The target is the PTS glucose transporter subunit IIA from Clostridium, or possibly one domain of it.

Target sequence: MFNFLKKKKEEPKVIENKDTLIYSVANGTFIGMENVEDEMFSQKILGDGYAVMPEDRDVYSPVRGTVKSIFPTKHALCIVSDQGDEIILHMGIDTVSLNGVPFNILVSEGQTIEASTKVAEIDLNYLKENNINSSLIVVFSNVDSISEIIYSKTGSLKATEIVGQVVHNYAHEEIIVDK

Starting minibinder: QDDSEEEKRELKELMKELWREYEELKYDFKPGPDDPDNRELFREFKEDFIEAFRELREELLELARR

In silico complex, binder last:
Amino acid sequence: MFNFLKKKKEEPKVIENKDTLIYSVANGTFIGMENVEDEMFSQKILGDGYAVMPEDRDVYSPVRGTVKSIFPTKHALCIVSDQGDEIILHMGIDTVSLNGVPFNILVSEGQTIEASTKVAEIDLNYLKENNINSSLIVVFSNVDSISEIIYSKTGSLKATEIVGQVVHNYAHEEIIVDK
Amino acid sequence: QDDSEEEKRELKELMKELWREYEELKYDFKPGPDDPDNRELFREFKEDFIEAFRELREELLELARR
């Protein structure tokens, strides 16, 4: 009897051949994921992405989407993009142990966000005084749906500008027809 | 195909749980700059988690290629 109850499947959302635009989360310097000074990130164990070494306190959303969750220690956010990407925005390296002290979260779970949405402020002086790497790390953890990530801008970044895009597997295979 | 999608979902949930445990354990090991024994223990711990994550990630990618 129970084996006969079908699990409800969420049908795949038909997404027109639209890649996810990636925006800079801060004013600062682009760091390729492979150059982040933490092996969990640099080996892309959690997924591919990029980082920014911030020059000021303001942290913005990396994508258009929705805040899924905020870590209790406030060093990281989980975001779902409009295209269904699962993003971790991790502020600094080894910052979970700071118990939220240098982080001021400005958004709530369930909030819709876009490139111009300021999601957090960080106390860079606190991080510097404690010899903590302040890199803002953007991880796309939906590894099974990503074909590649392409960056159109590196080097010096301005917050909220486009820096690249996520190209999806299903955009390659399921769609399309164009003219 | 339904079985493959369910397996991928379960594996993603396992990876999320493992990462959550890793972050909690990192919090408990609070690295001290002048404590070499704690630093070495933390490094060994991190290596074990990285290997576990790599194995799960490779399994997820293998499922996605089917």
């Amino acid at each position: 009897m129970f084996n006969f109850l079908k699990k409800k499947k969420e049908e795949p959302k038909v997404i027109e051949n639209k890649d996810t635009l990636i925006y800079s989360v801060a004013n600062g310097t682009f760091i390729g994921m492979e150059n982040v000074e933490d092996e969990m990130f640099s080996q892309k164990i959690l997924g591919d992405g990029y980082a920014v070494m911030p020059e000021d306190r303001d942290v913005y959303s990396p994508v258009r989407g929705t805040v899924k969750s905020i870590f209790p220690t406030k060093h990281a956010l989980c975001i779902v993009s409009d295209q269904g990407d699962e993003i971790i925005l991790h502020m600094g390296i080894d910052t979970v142990s700071l118990n939220g002290v240098p982080f001021n979260i400005l958004v709530s779970e369930g909030q819709t966000i876009e490139a111009s949405t300021k999601v957090a402020e960080i106390d860079l002086n606190y991080l510097k005084e404690n010899n903590i790497n302040s890199s803002l790390i953007v991880v796309f953890s939906n590894v099974d749906s990503i074909s590649e990530i392409i960056y159109s801008k590196t080097g010096s970044l301005k917050a909220t500008e486009i820096v690249g895009q996520v190209v999806h597997n299903y955009a390659h295979e399921e769609i399309i027809v164009d003219k | 195909q339904d079985d493959s999608e369910e397996e991928k979902r379960e594996l993603k949930e396992l990876m999320k749980e493992l990462w959550r445990e890793y972050e909690e354990l990192k919090y408990d090991f609070k690295p001290g700059p002048d404590d070499p024994d704690n630093r070495e223990l933390f490094r060994e711990f991190k290596e074990d988690f990285i290997e576990a994550f790599r194995e799960l990630r490779e399994e997820l990618l293998e499922l996605a290629r089917r």

All structures and binding effects described here are predicted by computation, and none has been measured.

## Round 1

What happens when the binder's first helix takes the edit Tyr22 to Leu?

Prediction: The variant ranks lower, and the start remains the working design. Neither has a reliable placement on the target, so contacts cannot explain the loss.

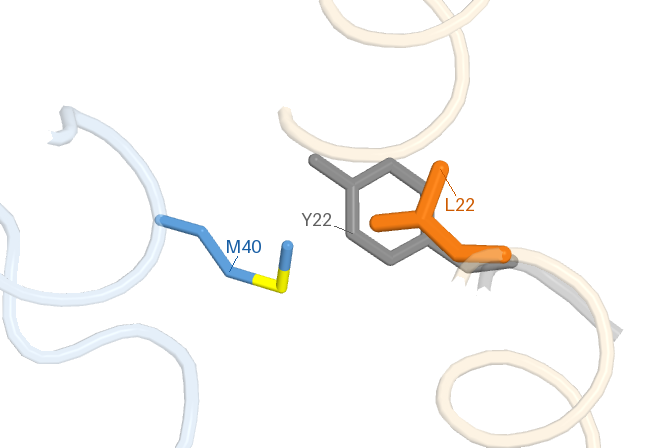
Tyr22 to Leu near target Met40, with the old side chain gray, the new one orange and target residues blue. Throughout, dashed lines are the polar contacts of just the one model drawn; the text goes by what most predictions agree on, which may be fewer bonds.

## Round 2

What about Pro31 to Asn, at the end of that helix?

Prediction: The edit is predicted to be harmless but is not kept. Asparagine allows more backbone freedom than proline, yet the binding position stays uncertain.

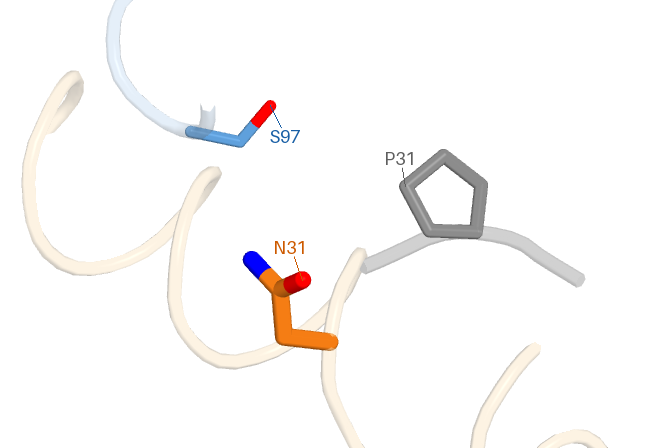
Pro31 to Asn near target Ser97, with the old binder laid onto the new pose.

## Round 3

How does the second helix respond to Leu60 to Ser?

Prediction: The variant is predicted to bind worse and is dropped. Serine is less hydrophobic and less suited to helices, which may matter, but there are no dependable contacts to compare.

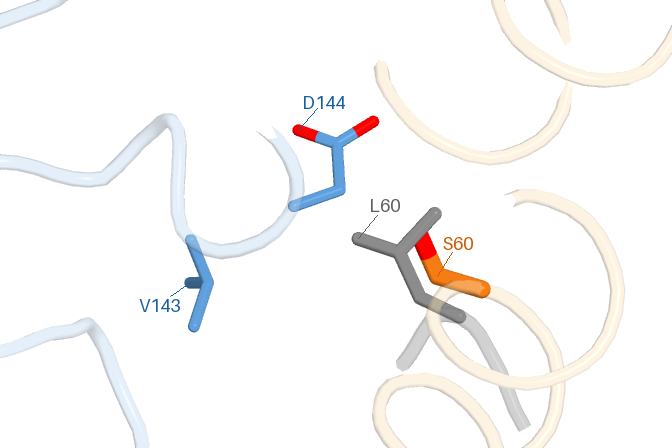
Leu60 to Ser near target Val143 and Asp144.

## Round 4

What does Glu23 to Asp do in the first helix?

Prediction: Predicted affinity is lower, so glutamate stays. The edit preserves the charge and shortens the side chain, but with neither design clearly docked, the cause is unknown.

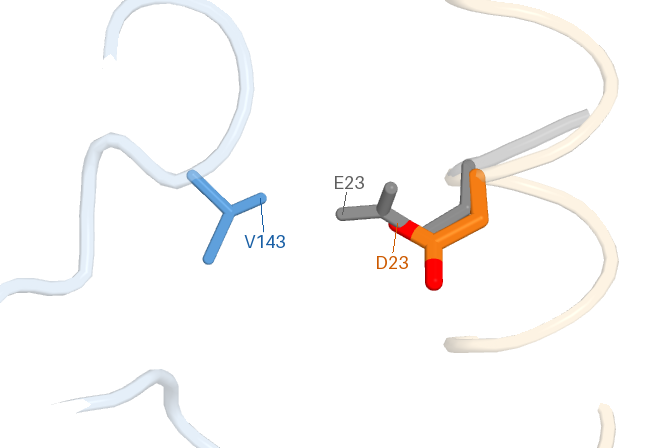
Glu23 to Asp near target Val143, with the old binder laid onto the new pose.

## Round 5

How does Glu23 to Trp fare alongside Lys46 to Arg, Arg54 to Ala and Arg57 to Glu in the second helix?

Prediction: The set is predicted to be damaging and is discarded. The placement remains unresolved, and no single edit can be blamed.

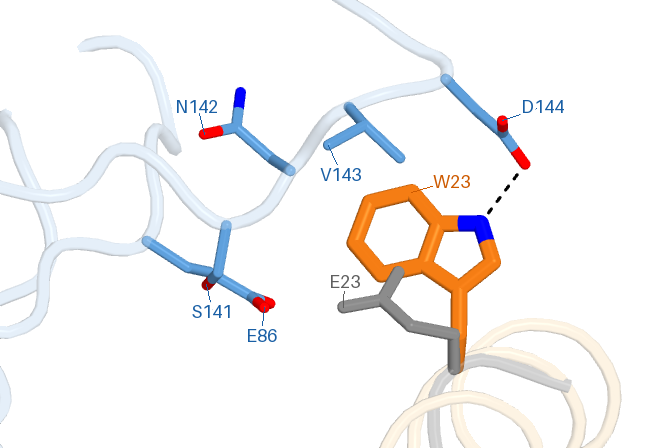
Glu23 to Trp near target Glu86, Asn142 and Asp144, with the old binder laid onto the new pose.

## Round 6

What follows from Phe53 to Leu, in the second helix?

Prediction: The variant ranks higher and becomes the working design. A credible complex appears, with binder Leu53 resting against target Met40 and Ile45. Leucine may fit this hydrophobic patch more easily than a bulky, rigid ring.

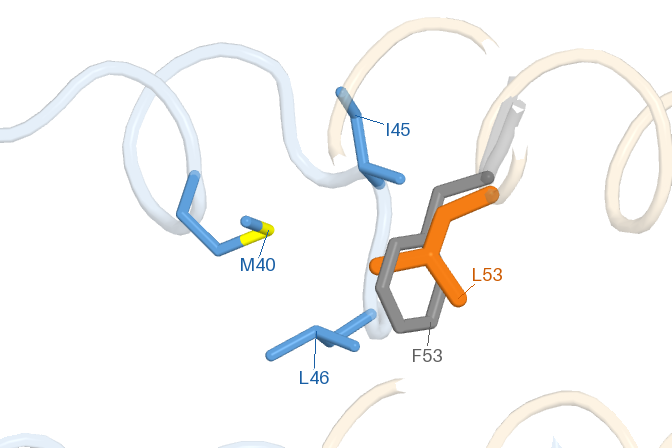
Phe53 to Leu near target Met40, Ile45 and Leu46.

## Round 7

What do Lys12 to Ala, Arg20 to Val and Glu23 to Leu do to the first helix?

Prediction: The variant is predicted to bind far worse and is rejected. In the working design, Lys12 forms salt bridges with target Glu86 and Asp144, Arg20 grazes target Phe71, and Glu23 hydrogen-bonds to target His75. The nonpolar replacements cannot supply those polar bonds, which may be why the docking becomes uncertain.

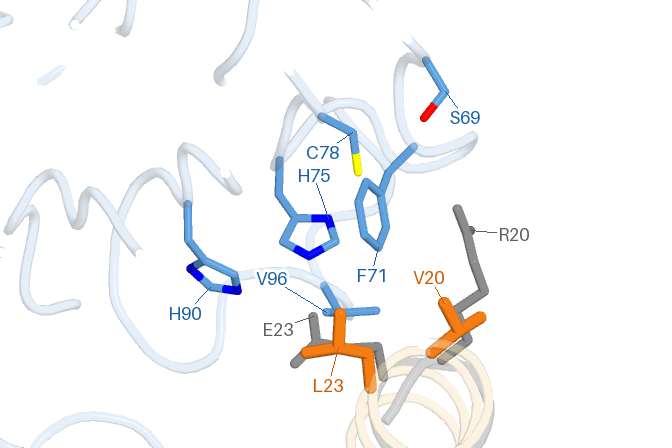
Glu23 to Leu and Arg20 to Val near target Phe71, His75 and His90.

## Round 8

And Lys12 to Arg, on its own?

Prediction: This edit is predicted to be advantageous and is kept. Arginine retains the salt bridges to target Glu86 and Asp144, and its close contact now extends from Asp144 to Glu86 and Asn142. Its broad charged tip probably spans this acidic site better.

Elsewhere, binder Glu13 pairs with target Lys68, and binder Glu5 no longer sits near the like charge of target Asp144.

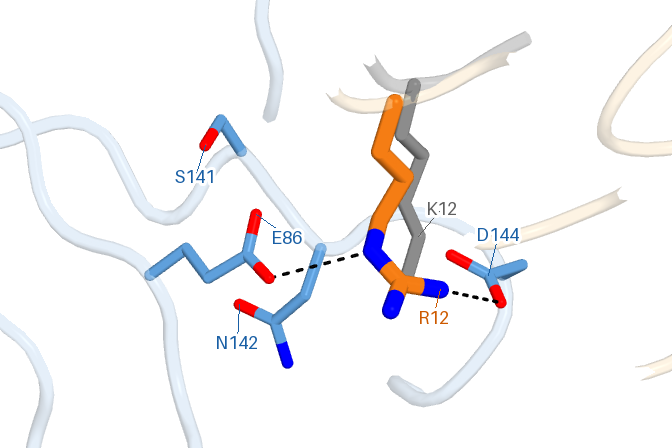
Lys12 to Arg near target Glu86, Asn142 and Asp144.

## Round 9

What comes of Trp19 to Phe, midway along the first helix?

Prediction: Predicted affinity is higher, and Phe19 joins the working design. Tryptophan lies against target Leu46, Phe71, Ile88 and His90. Phenylalanine gives up Ile88 here but adds Met40 and Phe41, while binder Glu23 settles against target His75 and Val96. The smaller ring may seat the helix more snugly on this largely hydrophobic surface.

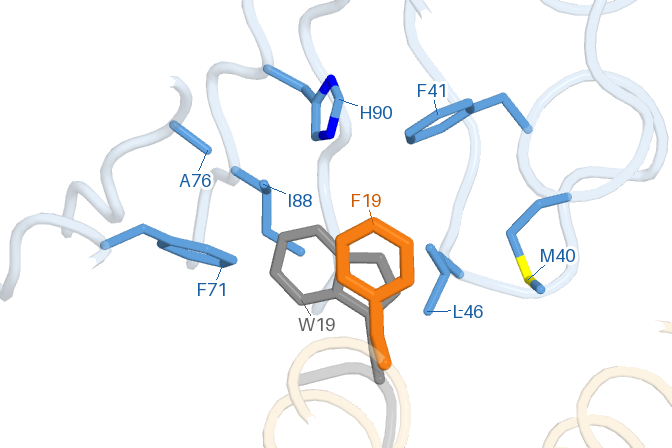
Trp19 to Phe near target Met40, Phe41, Leu46, Phe71 and His90.

## Round 10

How do Met15 to Phe, Arg20 to His, Glu23 to Phe and Leu60 to Phe fare together?

Prediction: The variant ranks far lower and is abandoned, having lost its defined placement. Beforehand, Met15 brushes target Ile45, Arg20 leans on target Phe71, and Leu60 meets target Val143 and Asp144. Glu23 hydrogen-bonds to target His75 and His90, which phenylalanine cannot do. That loss, crowding by the new rings, or both could be responsible.

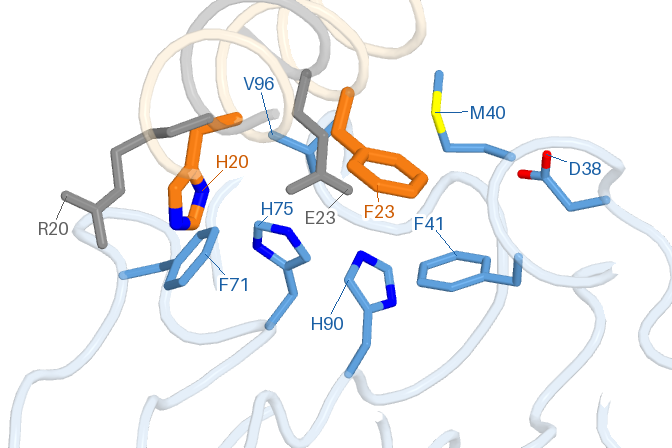
Glu23 to Phe and Arg20 to His near target Phe71, His75 and His90, with the variant laid onto the earlier design's pose.

## Round 11

What is the effect of Arg12 to Asn, Glu23 to Leu, Lys26 to Arg and Leu61 to Trp?

Prediction: The combination is predicted to be very harmful, so the working design stands. No trustworthy complex remains. Asn12 lacks the charge to pair with target Glu86 and Asp144, and Leu23 cannot hydrogen-bond to the target histidines, making both plausible causes. The other edits alter Lys26's salt bridge partner role at target Asp94 and add bulk where Leu61 meets target Val143.

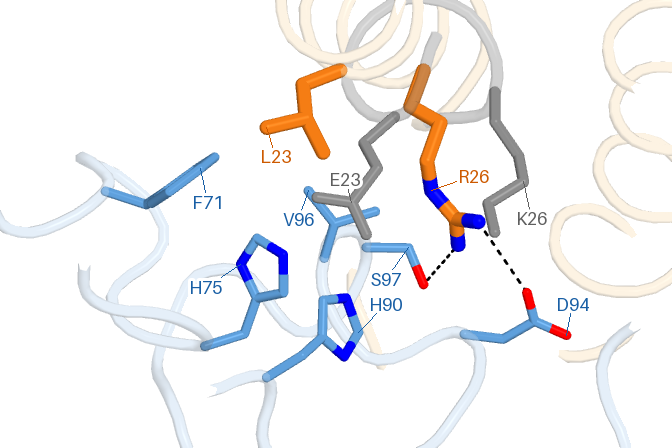
Glu23 to Leu and Lys26 to Arg near target His75, His90 and Asp94.

## Round 12

Where do Met15 to Arg, Lys26 to Ser and Tyr27 to Arg lead, all in the first helix?

Prediction: The variant is predicted to bind better, and all three edits carry forward. Where methionine only skims target Ile45, Arg15 hydrogen-bonds to the backbone of target Ile45 and Leu46. Tyr27's contacts with target Val96 and Ser97 give way to Arg27 lying along Thr73 and Val96 and hydrogen-bonding to Asn99.

Ser26 forfeits the salt bridge to target Asp94 and just reaches Val96. The new hydrogen bonds may outweigh that loss, though the edits cannot be credited separately.

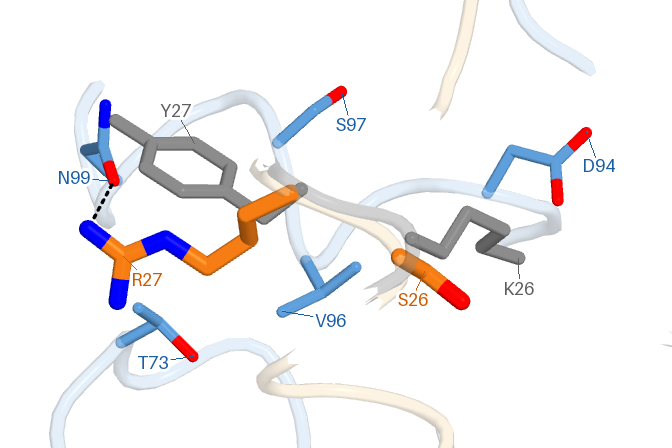
Tyr27 to Arg and Lys26 to Ser near target Thr73, Asp94, Val96 and Asn99.

## Round 13

What about Lys30 to His and Pro31 to Asn, with Asn38 to Ser and Glu44 to Arg in the second helix?

Prediction: The set is predicted to be helpful and is adopted. None of the original residues holds a lasting target contact, nor do Ser38 and Arg44. His30, however, hydrogen-bonds to target Asp94 and nestles against it and Ser97, while Asn31 lightly touches target Ser97 and Asn99. His30's polar ring is the likeliest contributor, but it is never tested alone.

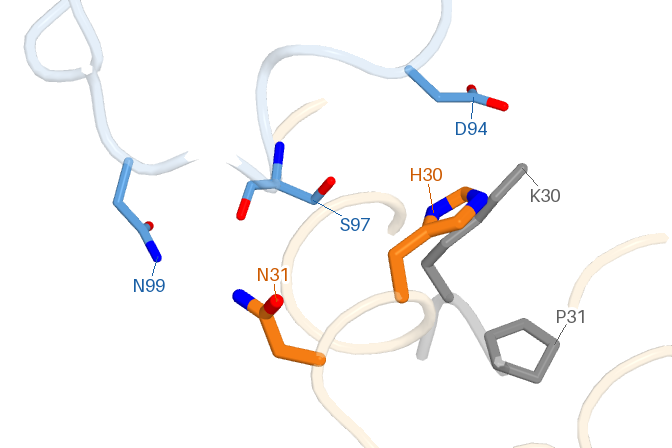
Lys30 to His and Pro31 to Asn near target Asp94, Ser97 and Asn99.

## Round 14

How does the binder take Arg20 to Gln, Tyr22 to Phe, Glu23 to Lys and Ala64 to Leu?

Prediction: Predicted affinity is much lower, and the edits are discarded. The original residues at 20, 22 and 64 touch target Phe71, Met40 and Asp144 respectively, but the variant cannot be placed reliably. Lys23 reverses the charge beside target His75 and His90 and cannot accept their hydrogen bonds. It is a suspect, since every variant lacking Glu23 ranks lower, although the large losses all involve other edits too.

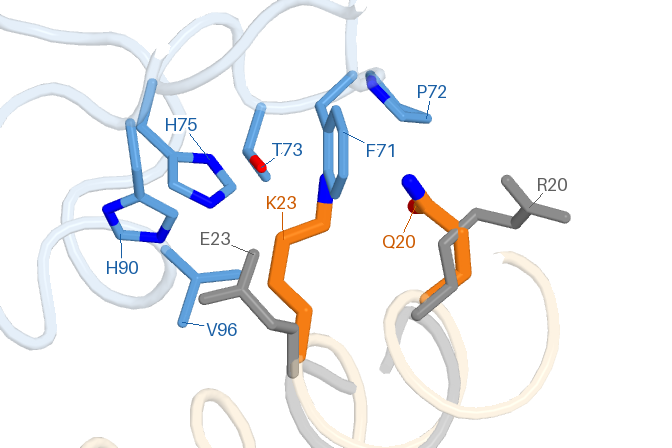
Glu23 to Lys and Arg20 to Gln near target Phe71, His75 and His90, with the variant laid onto the earlier design's pose.

## Round 15

What does Ser4 to Lys do at the start of the first helix?

Prediction: The edit is predicted to be tolerated, without a clear gain, and is not kept. Neither side chain engages the target steadily. Binder Lys46 picks up a contact with target Glu39, to no evident benefit.

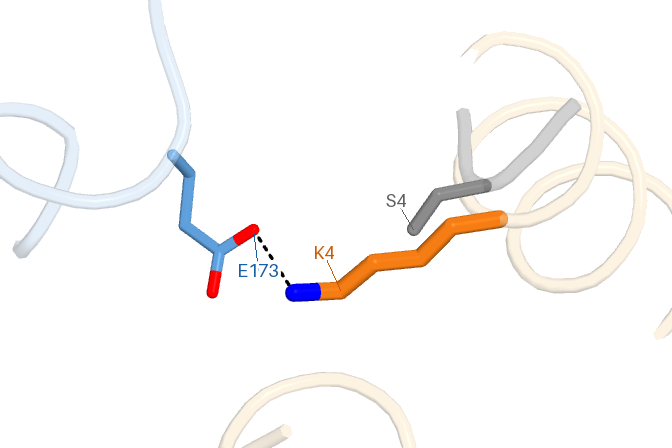
Ser4 to Lys, shown with target Glu173.

## Round 16

And Asp2 to Thr, in the binder's opening loop?

Prediction: The variant ranks about the same, and Asp2 stays. Neither residue makes a stable target contact, which probably explains the indifference.

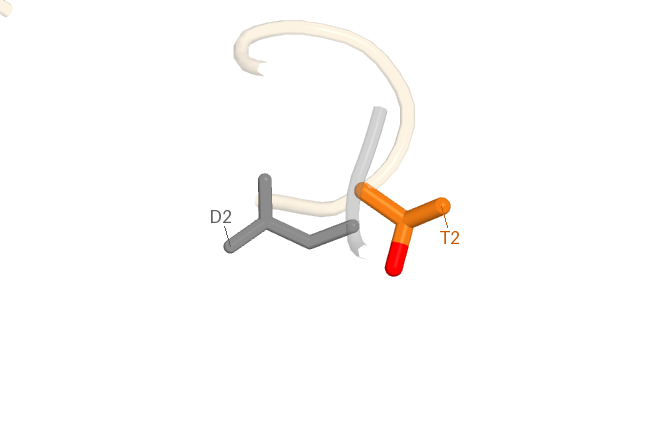
Asp2 to Thr, with no target residue close enough to be drawn.

## What the target wants

The best design is the one from round 13, which ranks far above the start and has a confidently predicted interface.

Final sequence: QDDSEEEKRELRELRKELFREYEELSRDFHNGPDDPDSRELFRRFKEDFIEALRELREELLELARR

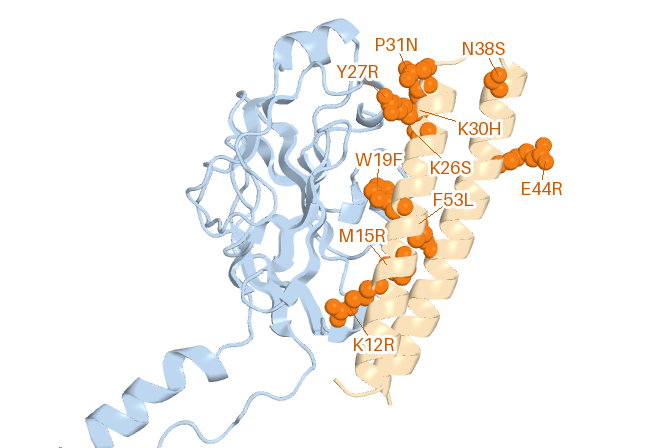
The final complex, with the target pale blue, the binder pale orange and side chains that differ from the start as orange spheres.

The predictions favor a hydrophobic center of moderate bulk. Binder Phe19 covers target Met40, Phe41, Leu46, Phe71, Ile88 and His90, while binder Leu53 and Ile50 meet the target's Met40 and Ile45 patch. Binder Leu60 and Leu61 add cover at target Val143.

Around that center, they favor matched polar groups: arginine at binder position 12 for target Glu86 and Asp144, and glutamate at 23 for target His75 and His90. With support only from grouped edits, they also favor hydrogen-bond donors at 15, 27 and 30, facing the target's Ile45 and Leu46 backbone, Asn99 and Asp94 respectively.

The predictions discourage replacing Glu23, using larger side chains at 19 or 53, and combinations that remove the positive charge at 12. The edits tried near the binder's N-terminus make little predicted difference.